Student: The target is a CHRD domain-containing protein from Streptomyces: MRVSTAAATAALGAAALLASTAGTATAAPAAPADPVGGHGTHLVLLDGAQEVPGPGDPDGTGRFLYRISHGKLCYKLSVENVAPPTAAHIHIGQSGEAGPVIVTLNTPPENGSSSGCIRAQRTQTEANASTVLTYWELQGIKQNPFFFYTNVHNAQFPAGAVRGQL

The starting nanobody, numbered sequentially along its chain, is: QVKLEESGGGLVQAGGSLRLSCAASGRTSSIYLMGWFRQTPGKERELVAAIFWRSGRTHYADSVKGRFTISRDNAKSTVYLQMNSLKPEDTAVYYCAAILTDSSPWYWGPGTQVTVSS

A model of the two together, with the target as the first chain:
């Protein structure tokens, strides 16, 4: 015997009403998952001393959390004590070297964070080379993170305010 | 803006050796890193070996460590892959690749076939 009280559902749900139905929680999309929550997340600490040419911001710090899964790199990038950021990237480059941009990240706000997921692609063009992450770049980050770094730029430090090796 | 041409591929019996060469032309003073990738039908290209152009620091895929050696001749703008103790699993098209210091795309050669018979 079911005690489905339509009245109770009118509790919110009429029917059509309803509550539970049209606007029901079932129809609501889940909030986006934390792109870097869960297993296999890596932490990168950024500071100005790591920047080349440098040093970058002597007081600035940052944190880059990332996870690679199913052909995607998902991340959260945060900064503190830096002038307003204008760009953020992953570069290929060994510690103590500056190297080319391989992918652009969502720029964090001043004293805040940004996040995103980047699906790797098979091809790139001259027009999108700095924004597209390729499969071989993703494989490189996964297997040889120390060949790559992330950094954050601003007007005060156009070559980079804070940097960290992956 | 960089052109890459591979040579040295071919057919070899398992346990044998091959040496691949890749000559770069064009903006060769701007090369940051060169490397070798390989691809079998139906699969993505995979990194085999890479060399940072200035420092000479190298990297190898786990599947080729101890068997393959990457080297470079900066004066000739050429990278080499010495492949020893070849296995049938090494059969693939091998591509030379380069990335420049200025965030240009990766540049690729046309590829050279390596076939290792059992």

Tutor: Every structure and outcome here is a computational prediction, and none has been confirmed by experiment.

Student: What does Phe52→Tyr do in the binder's CDR2?

Tutor: It is predicted to be advantageous. Phe52 lies against the target's Gln94 and Phe147. Tyrosine keeps both contacts, reaches the target's Glu97, and hydrogen bonds to the backbone and side chain of Gln94. A hydroxyl probably suits this polar loop, although the binder's Glu44 loses its salt bridge to the target's Arg122. This candidate becomes the reference.

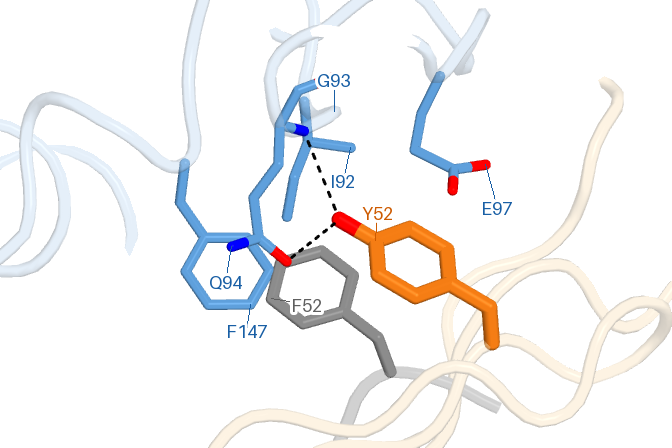
Phe52→Tyr near the target's Gln94, Glu97 and Phe147, with the old side chain gray, the new one orange and target residues blue. Dashes in these pictures mark polar contacts in a single prediction; the text counts only contacts that most of the models share.

Student: And Tyr52→Ile/Ser55→Asp/Arg57→Asn, all in CDR2?

Tutor: Together they are predicted to be severely damaging. Ile52 only grazes the target's loop, losing tyrosine's hydrogen bonds. Asp55 and Asn57 both bond to the target's Gln94, but Arg57's salt bridge to the target's Glu97 is gone, and Asp55 puts a negative charge near that glutamate. Any of these could contribute.

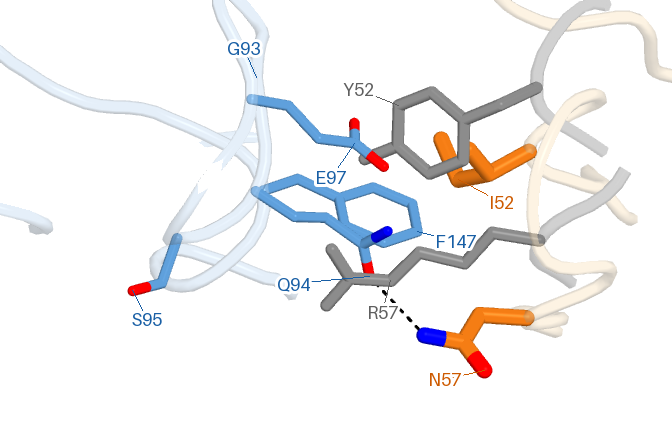
Tyr52→Ile and Arg57→Asn beside the target's Gln94, Ser95, Glu97 and Phe147.

Student: What about Arg57→Ser alone?

Tutor: The prediction is again severely damaging. Arginine lies along the target's Gln94 and Glu97, pairs with the latter's charge and bonds to the backbone of Ser95. Serine offers only a hydrogen bond to Gln94, while the binder's Tyr52 loses one to that residue. Arginine's reach and charge seem to matter in this reference.

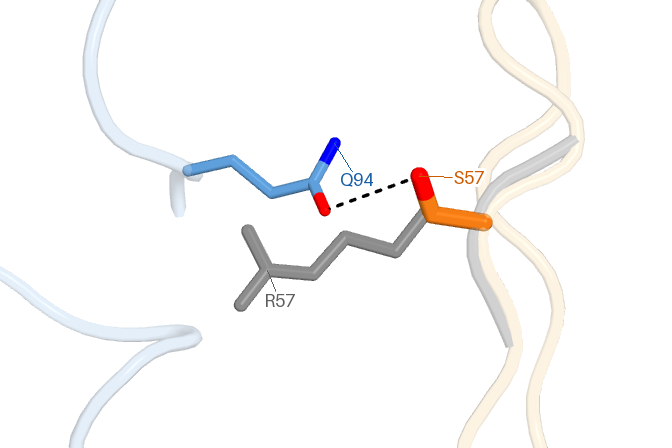
Arg57→Ser near the target's Gln94, with the old binder laid onto the new pose.

Student: How does Pro105→Leu fare in CDR3?

Tutor: This one is predicted to be advantageous and joins Tyr52 in the reference. Both side chains rest against the target's Gln124, Thr125, Glu126 and Ala129, so the partners alone don't explain the gain. Leucine may fill the space better or free the backbone, and the binder's neighboring Ser104 gains a hydrogen bond to the backbone of the target's Val101.

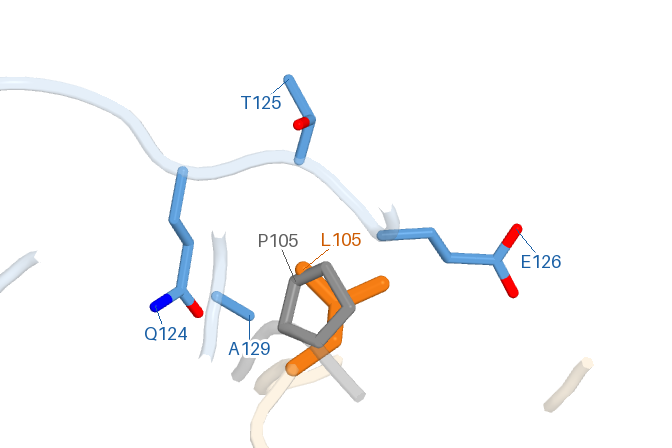
Pro105→Leu against the target's Gln124, Thr125, Glu126 and Ala129.

Student: What happens with Ser55→Val in CDR2?

Tutor: It is predicted to be damaging. Serine only brushes the target's Glu97, and valine finds no lasting partner. The binder shifts, and its Leu33 and Ala50 lose contact with the target's Phe147. A branched, nonpolar side chain may disturb this turn, though the local contacts say little.

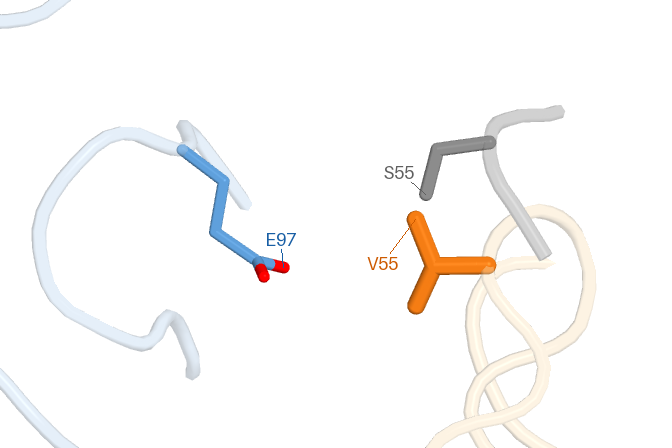
Ser55→Val near the target's Glu97.

Student: And Arg57→Trp?

Tutor: That candidate is predicted to be severely damaging. Tryptophan meets the target's Gln94 and Phe147, but gives up arginine's salt bridge and backbone hydrogen bond. The binder's Leu33 also leaves the target's Ile92 and Phe147. Ring surface apparently cannot replace those polar links.

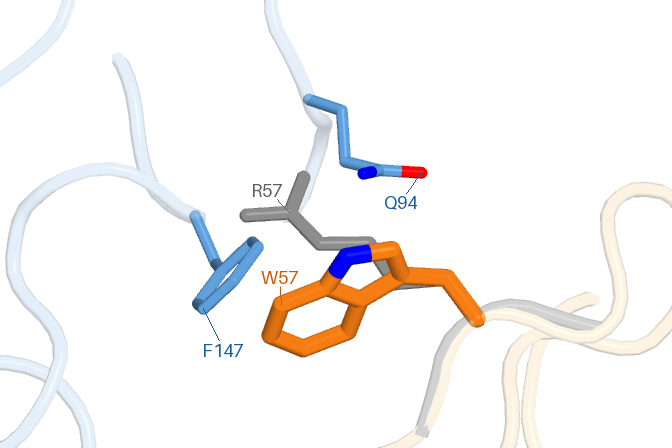
Arg57→Trp beside the target's Gln94 and Phe147, with the old binder laid onto the new pose.

Student: What does Leu33→Tyr do in CDR1?

Tutor: A damaging effect is predicted. Leucine spans two hydrophobic target residues, Ile92 and Phe147, whereas tyrosine touches only Ile92. The pose moves, and the binder's Leu47 and Ala50 also lose Phe147, suggesting that tyrosine unsettles the packing around that ring.

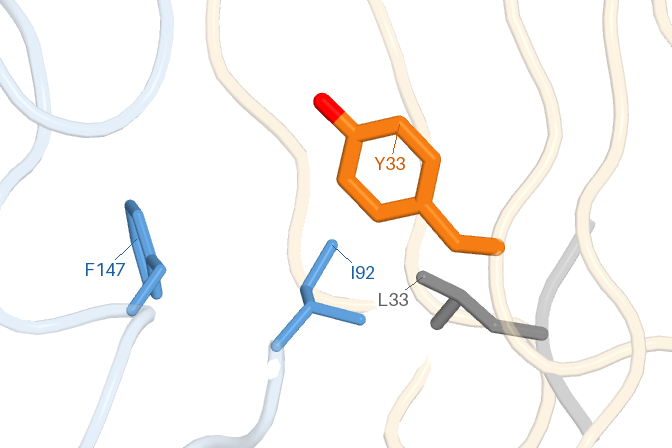
Leu33→Tyr by the target's Ile92 and Phe147.

Student: How about Arg57→Leu?

Tutor: It is predicted to be damaging, though less so than serine or tryptophan. Leucine scarcely reaches the target's Gln94 and can make none of arginine's polar bonds. The binder's Tyr52 also loses a hydrogen bond to Gln94, so these two CDR2 residues may support each other.

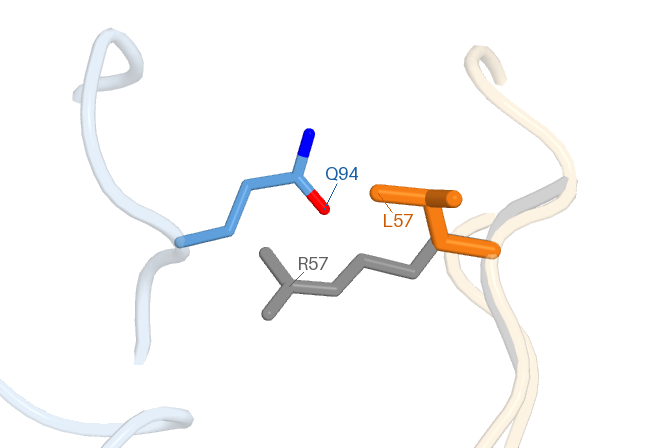
Arg57→Leu near the target's Gln94, with the old binder laid onto the new pose.

Student: And Leu33→Met?

Tutor: Methionine is predicted to be damaging here. It keeps the target's Ile92 but loses Phe147, from which the binder's Leu47 also withdraws. The binder's Tyr52 and Arg57 lose contacts too. Hydrophobicity alone seems insufficient, and shape may matter.

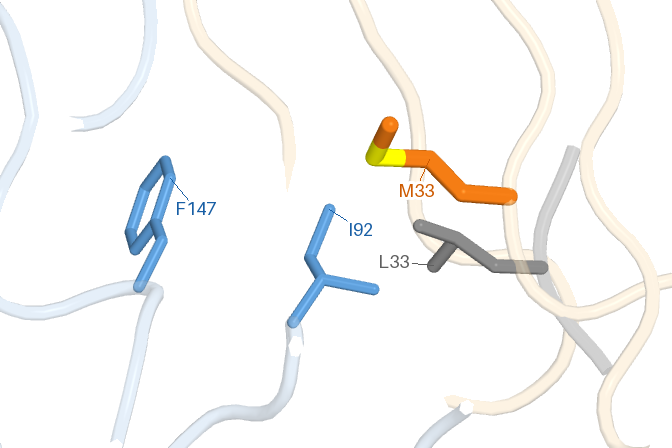
Leu33→Met by the target's Ile92 and Phe147.

Student: What comes of Leu33→Phe/Tyr52→Phe/Arg57→Asn?

Tutor: The combination is predicted to be advantageous. Phe33 holds both Ile92 and Phe147 of the target. Phe52 lies against the target's Gln94 and Phe147 without tyrosine's hydrogen bonds, and Asn57 bonds to Gln94 in place of arginine's wider network. The binder's Tyr32 gains contacts with the target's Ile92, Gly93 and Gln94 backbone. No single substitution can take the credit, but Arg57 is evidently dispensable in this setting. All three enter the reference, alongside Leu105.

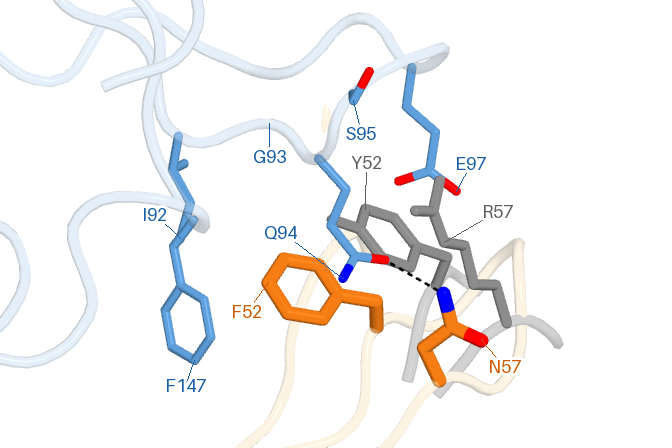
Tyr52→Phe and Arg57→Asn near the target's Ile92, Gln94, Glu97 and Phe147.

Student: What about Tyr32→Gly/Ser55→Gln/Trp106→Ile, one in each CDR?

Tutor: The set is predicted to be severely damaging. Tyr32 covers the target's Ile92, Gly93, Glu97 and Pro100 and hydrogen bonds to that loop, while glycine hardly reaches Pro100. Gln55 trades serine's bond to the target's Gln94 for contact with Glu97. Ile106 loses tryptophan's contacts with the target's Ile92 and Trp136 and its hydrogen bond to Glu137. Removing two large rings is the likely cause, but the effects cannot be separated.

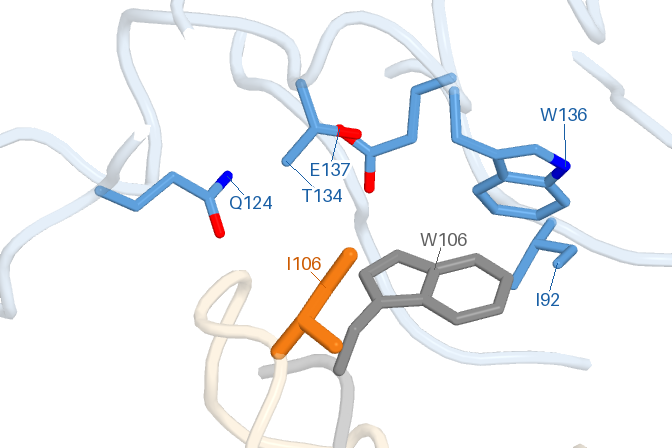
Trp106→Ile among the target's Ile92, Gln124, Trp136 and Glu137.

Student: How does Phe33→His fare?

Tutor: It is predicted to be tolerated, leaving the reference as it is. Histidine keeps the target's Ile92 and loses Phe147. That same loss accompanied the damaging tyrosine and methionine, so it cannot be the whole explanation for them, or it matters less in this reference.

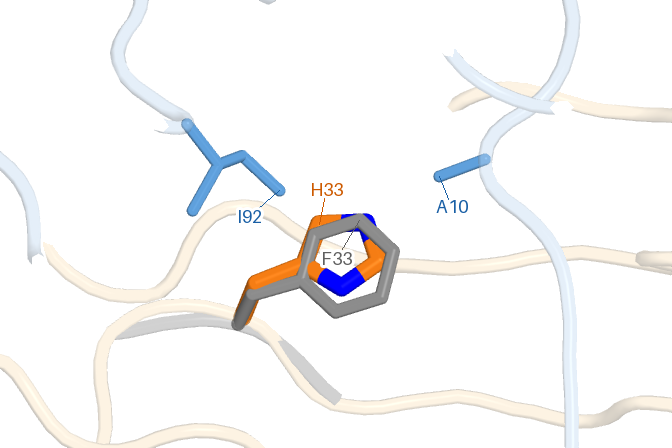
Phe33→His near the target's Ile92 and Ala10, with the old binder laid onto the new pose.

Student: And Ser103→Tyr in CDR3?

Tutor: The prediction is a tolerated change, which is not carried forward. Serine just skims the target's Pro100, whereas tyrosine lies against the target's Glu126 and hydrogen bonds to it. Meanwhile the binder's Leu105 loses Glu126 and its Tyr32 loses Pro100, so gains and losses may cancel.

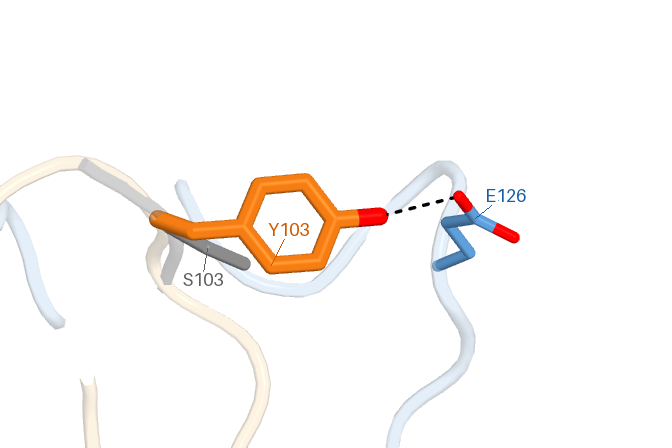
Ser103→Tyr beside the target's Glu126.

Student: What does Thr101→Ile do in the same loop?

Tutor: It is predicted to be tolerated, and the reference keeps threonine. Both side chains only brush the target's Gly99 and Pro100, with isoleucine also skimming Ala98. The position probably sits too near the rim for extra hydrophobicity to help.

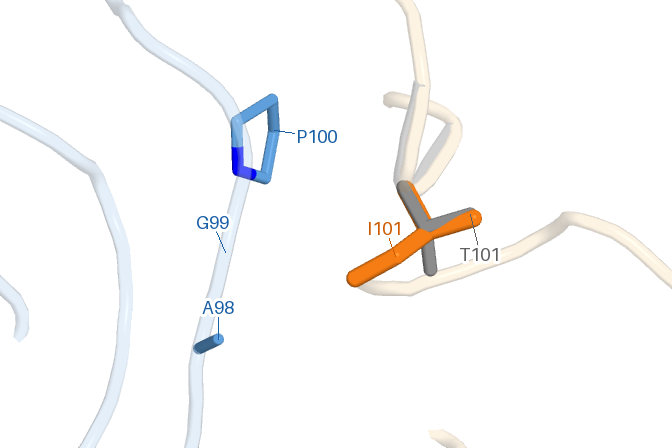
Thr101→Ile near the target's Ala98, Gly99 and Pro100.

Student: What happens with Tyr32→His/Ile99→Trp/Ser104→Thr?

Tutor: This is predicted to be severely damaging, and the complex has no reliable arrangement from which to read new contacts. In the reference, Tyr32 and Ile99 share the target's Ile92 and Pro100, while Ser104 bonds to the target's Val101 backbone and touches Ala129 and Ser130. Tryptophan might crowd the site, or histidine might underfill it, but that is speculation.

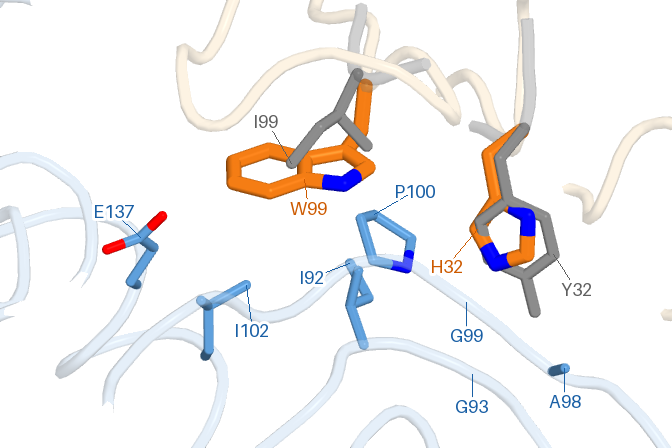
Tyr32→His and Ile99→Trp near the target's Ile92, Gly93, Pro100 and Ile102.

Student: And Trp106→Met alone, in CDR3?

Tutor: It is predicted to be damaging. The backbone hydrogen bond to the target's Gln124 survives, but the contacts with Ile92, Trp136 and Glu137 vanish, including the hydrogen bond to Glu137. Like isoleucine, methionine lacks the broad ring and NH donor that appear to suit this site.

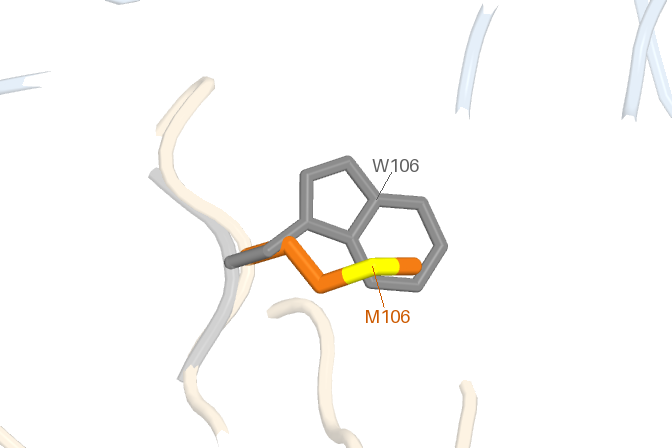
Trp106→Met, with the old binder laid onto the new pose and no target residue close enough to draw.

Student: How about His59→Leu in CDR2?

Tutor: Leucine is predicted to be tolerated, with no gain to carry forward. Histidine touches the target's Phe146 and Phe147, and leucine keeps only Phe147. The binder's Phe33 and Leu47 lose that ring, while its Phe37 gains the target's Trp136. The hydrophobic contacts seem to rearrange at little cost.

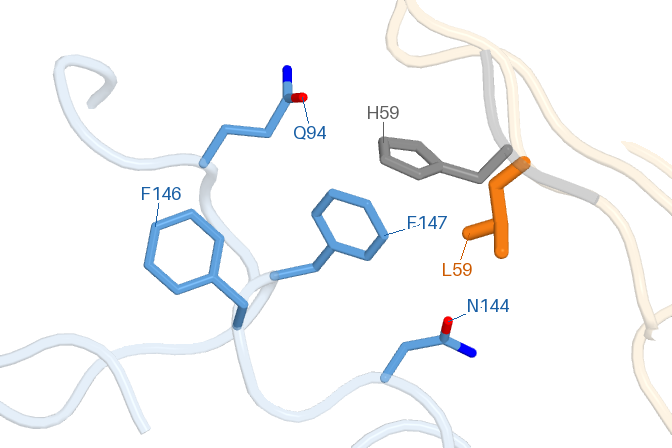
His59→Leu near the target's Asn144, Phe146 and Phe147.

Student: What comes of Arg54→Gly/Ile99→Leu/Leu100→Tyr?

Tutor: Together they are predicted to be tolerated, so the reference stands. Arg54 hardly reaches the target's Glu97, and glycine has no steady partner. Leu99 keeps isoleucine's contacts with the target's Ile92 and Pro100, and position 100 only grazes Pro100 either way. A conservative swap and two peripheral changes plausibly leave little to gain or lose.

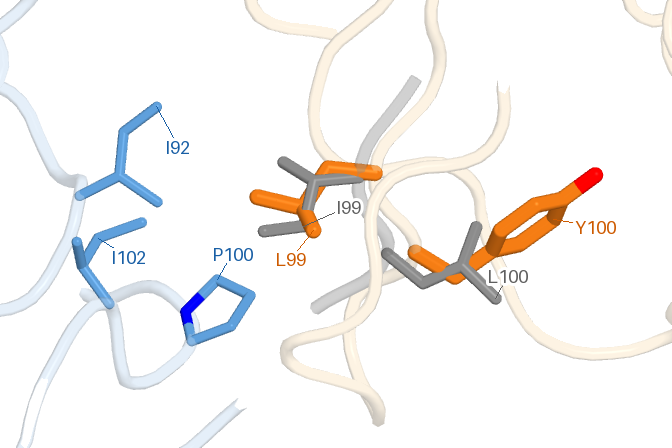
Ile99→Leu and Leu100→Tyr near the target's Ile92, Pro100 and Ile102.

Student: Which design is best overall?

Tutor: The one carrying Leu33→Phe/Arg57→Asn/Pro105→Leu, with position 52 back at its original phenylalanine. It is predicted to be far better than the start, with a confidently modelled interface: QVKLEESGGGLVQAGGSLRLSCAASGRTSSIYFMGWFRQTPGKERELVAAIFWRSGNTHYADSVKGRFTISRDNAKSTVYLQMNSLKPEDTAVYYCAAILTDSSLWYWGPGTQVTVSS

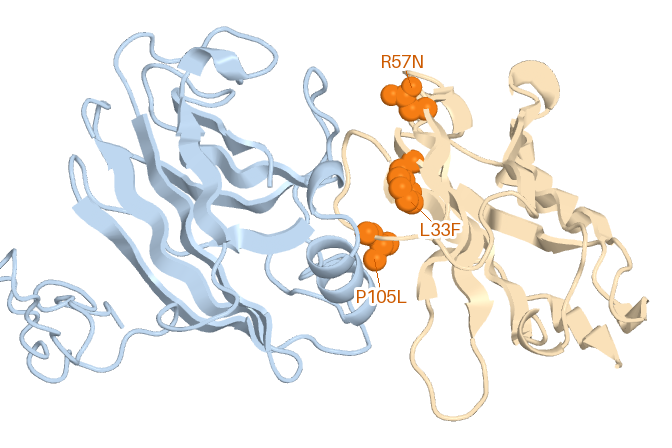
The final complex, with the target pale blue, the binder pale orange and side chains that differ from the start as orange spheres.

Student: What does this target want from a binder?

Tutor: The predictions favor hydrophobic cover for the target's Ile92, Pro100 and Phe147, supplied by the binder's Tyr32, Phe33, Phe52 and an aliphatic residue at 99. They favor tryptophan at binder position 106, meeting the target's Trp136 and Glu137, and leucine over proline at 105. The target's Gln94 and Glu97 suit polar partners, either Tyr52 with Arg57, or Ser55 and Asn57 in the company of Phe33 and Phe52. The binder's framework contributes too, with Glu44 pairing with the target's Arg122 and Trp108 against its Trp136, though neither was varied.

The predictions disfavor methionine at binder position 106, valine at 55, tyrosine or methionine in place of Leu33, and replacing Arg57 alone beside Tyr52. Both combinations that removed Tyr32 fared badly, so it is safer kept. Binder positions 54, 59, 100, 101 and 103 accepted the substitutions tried, without predicted benefit.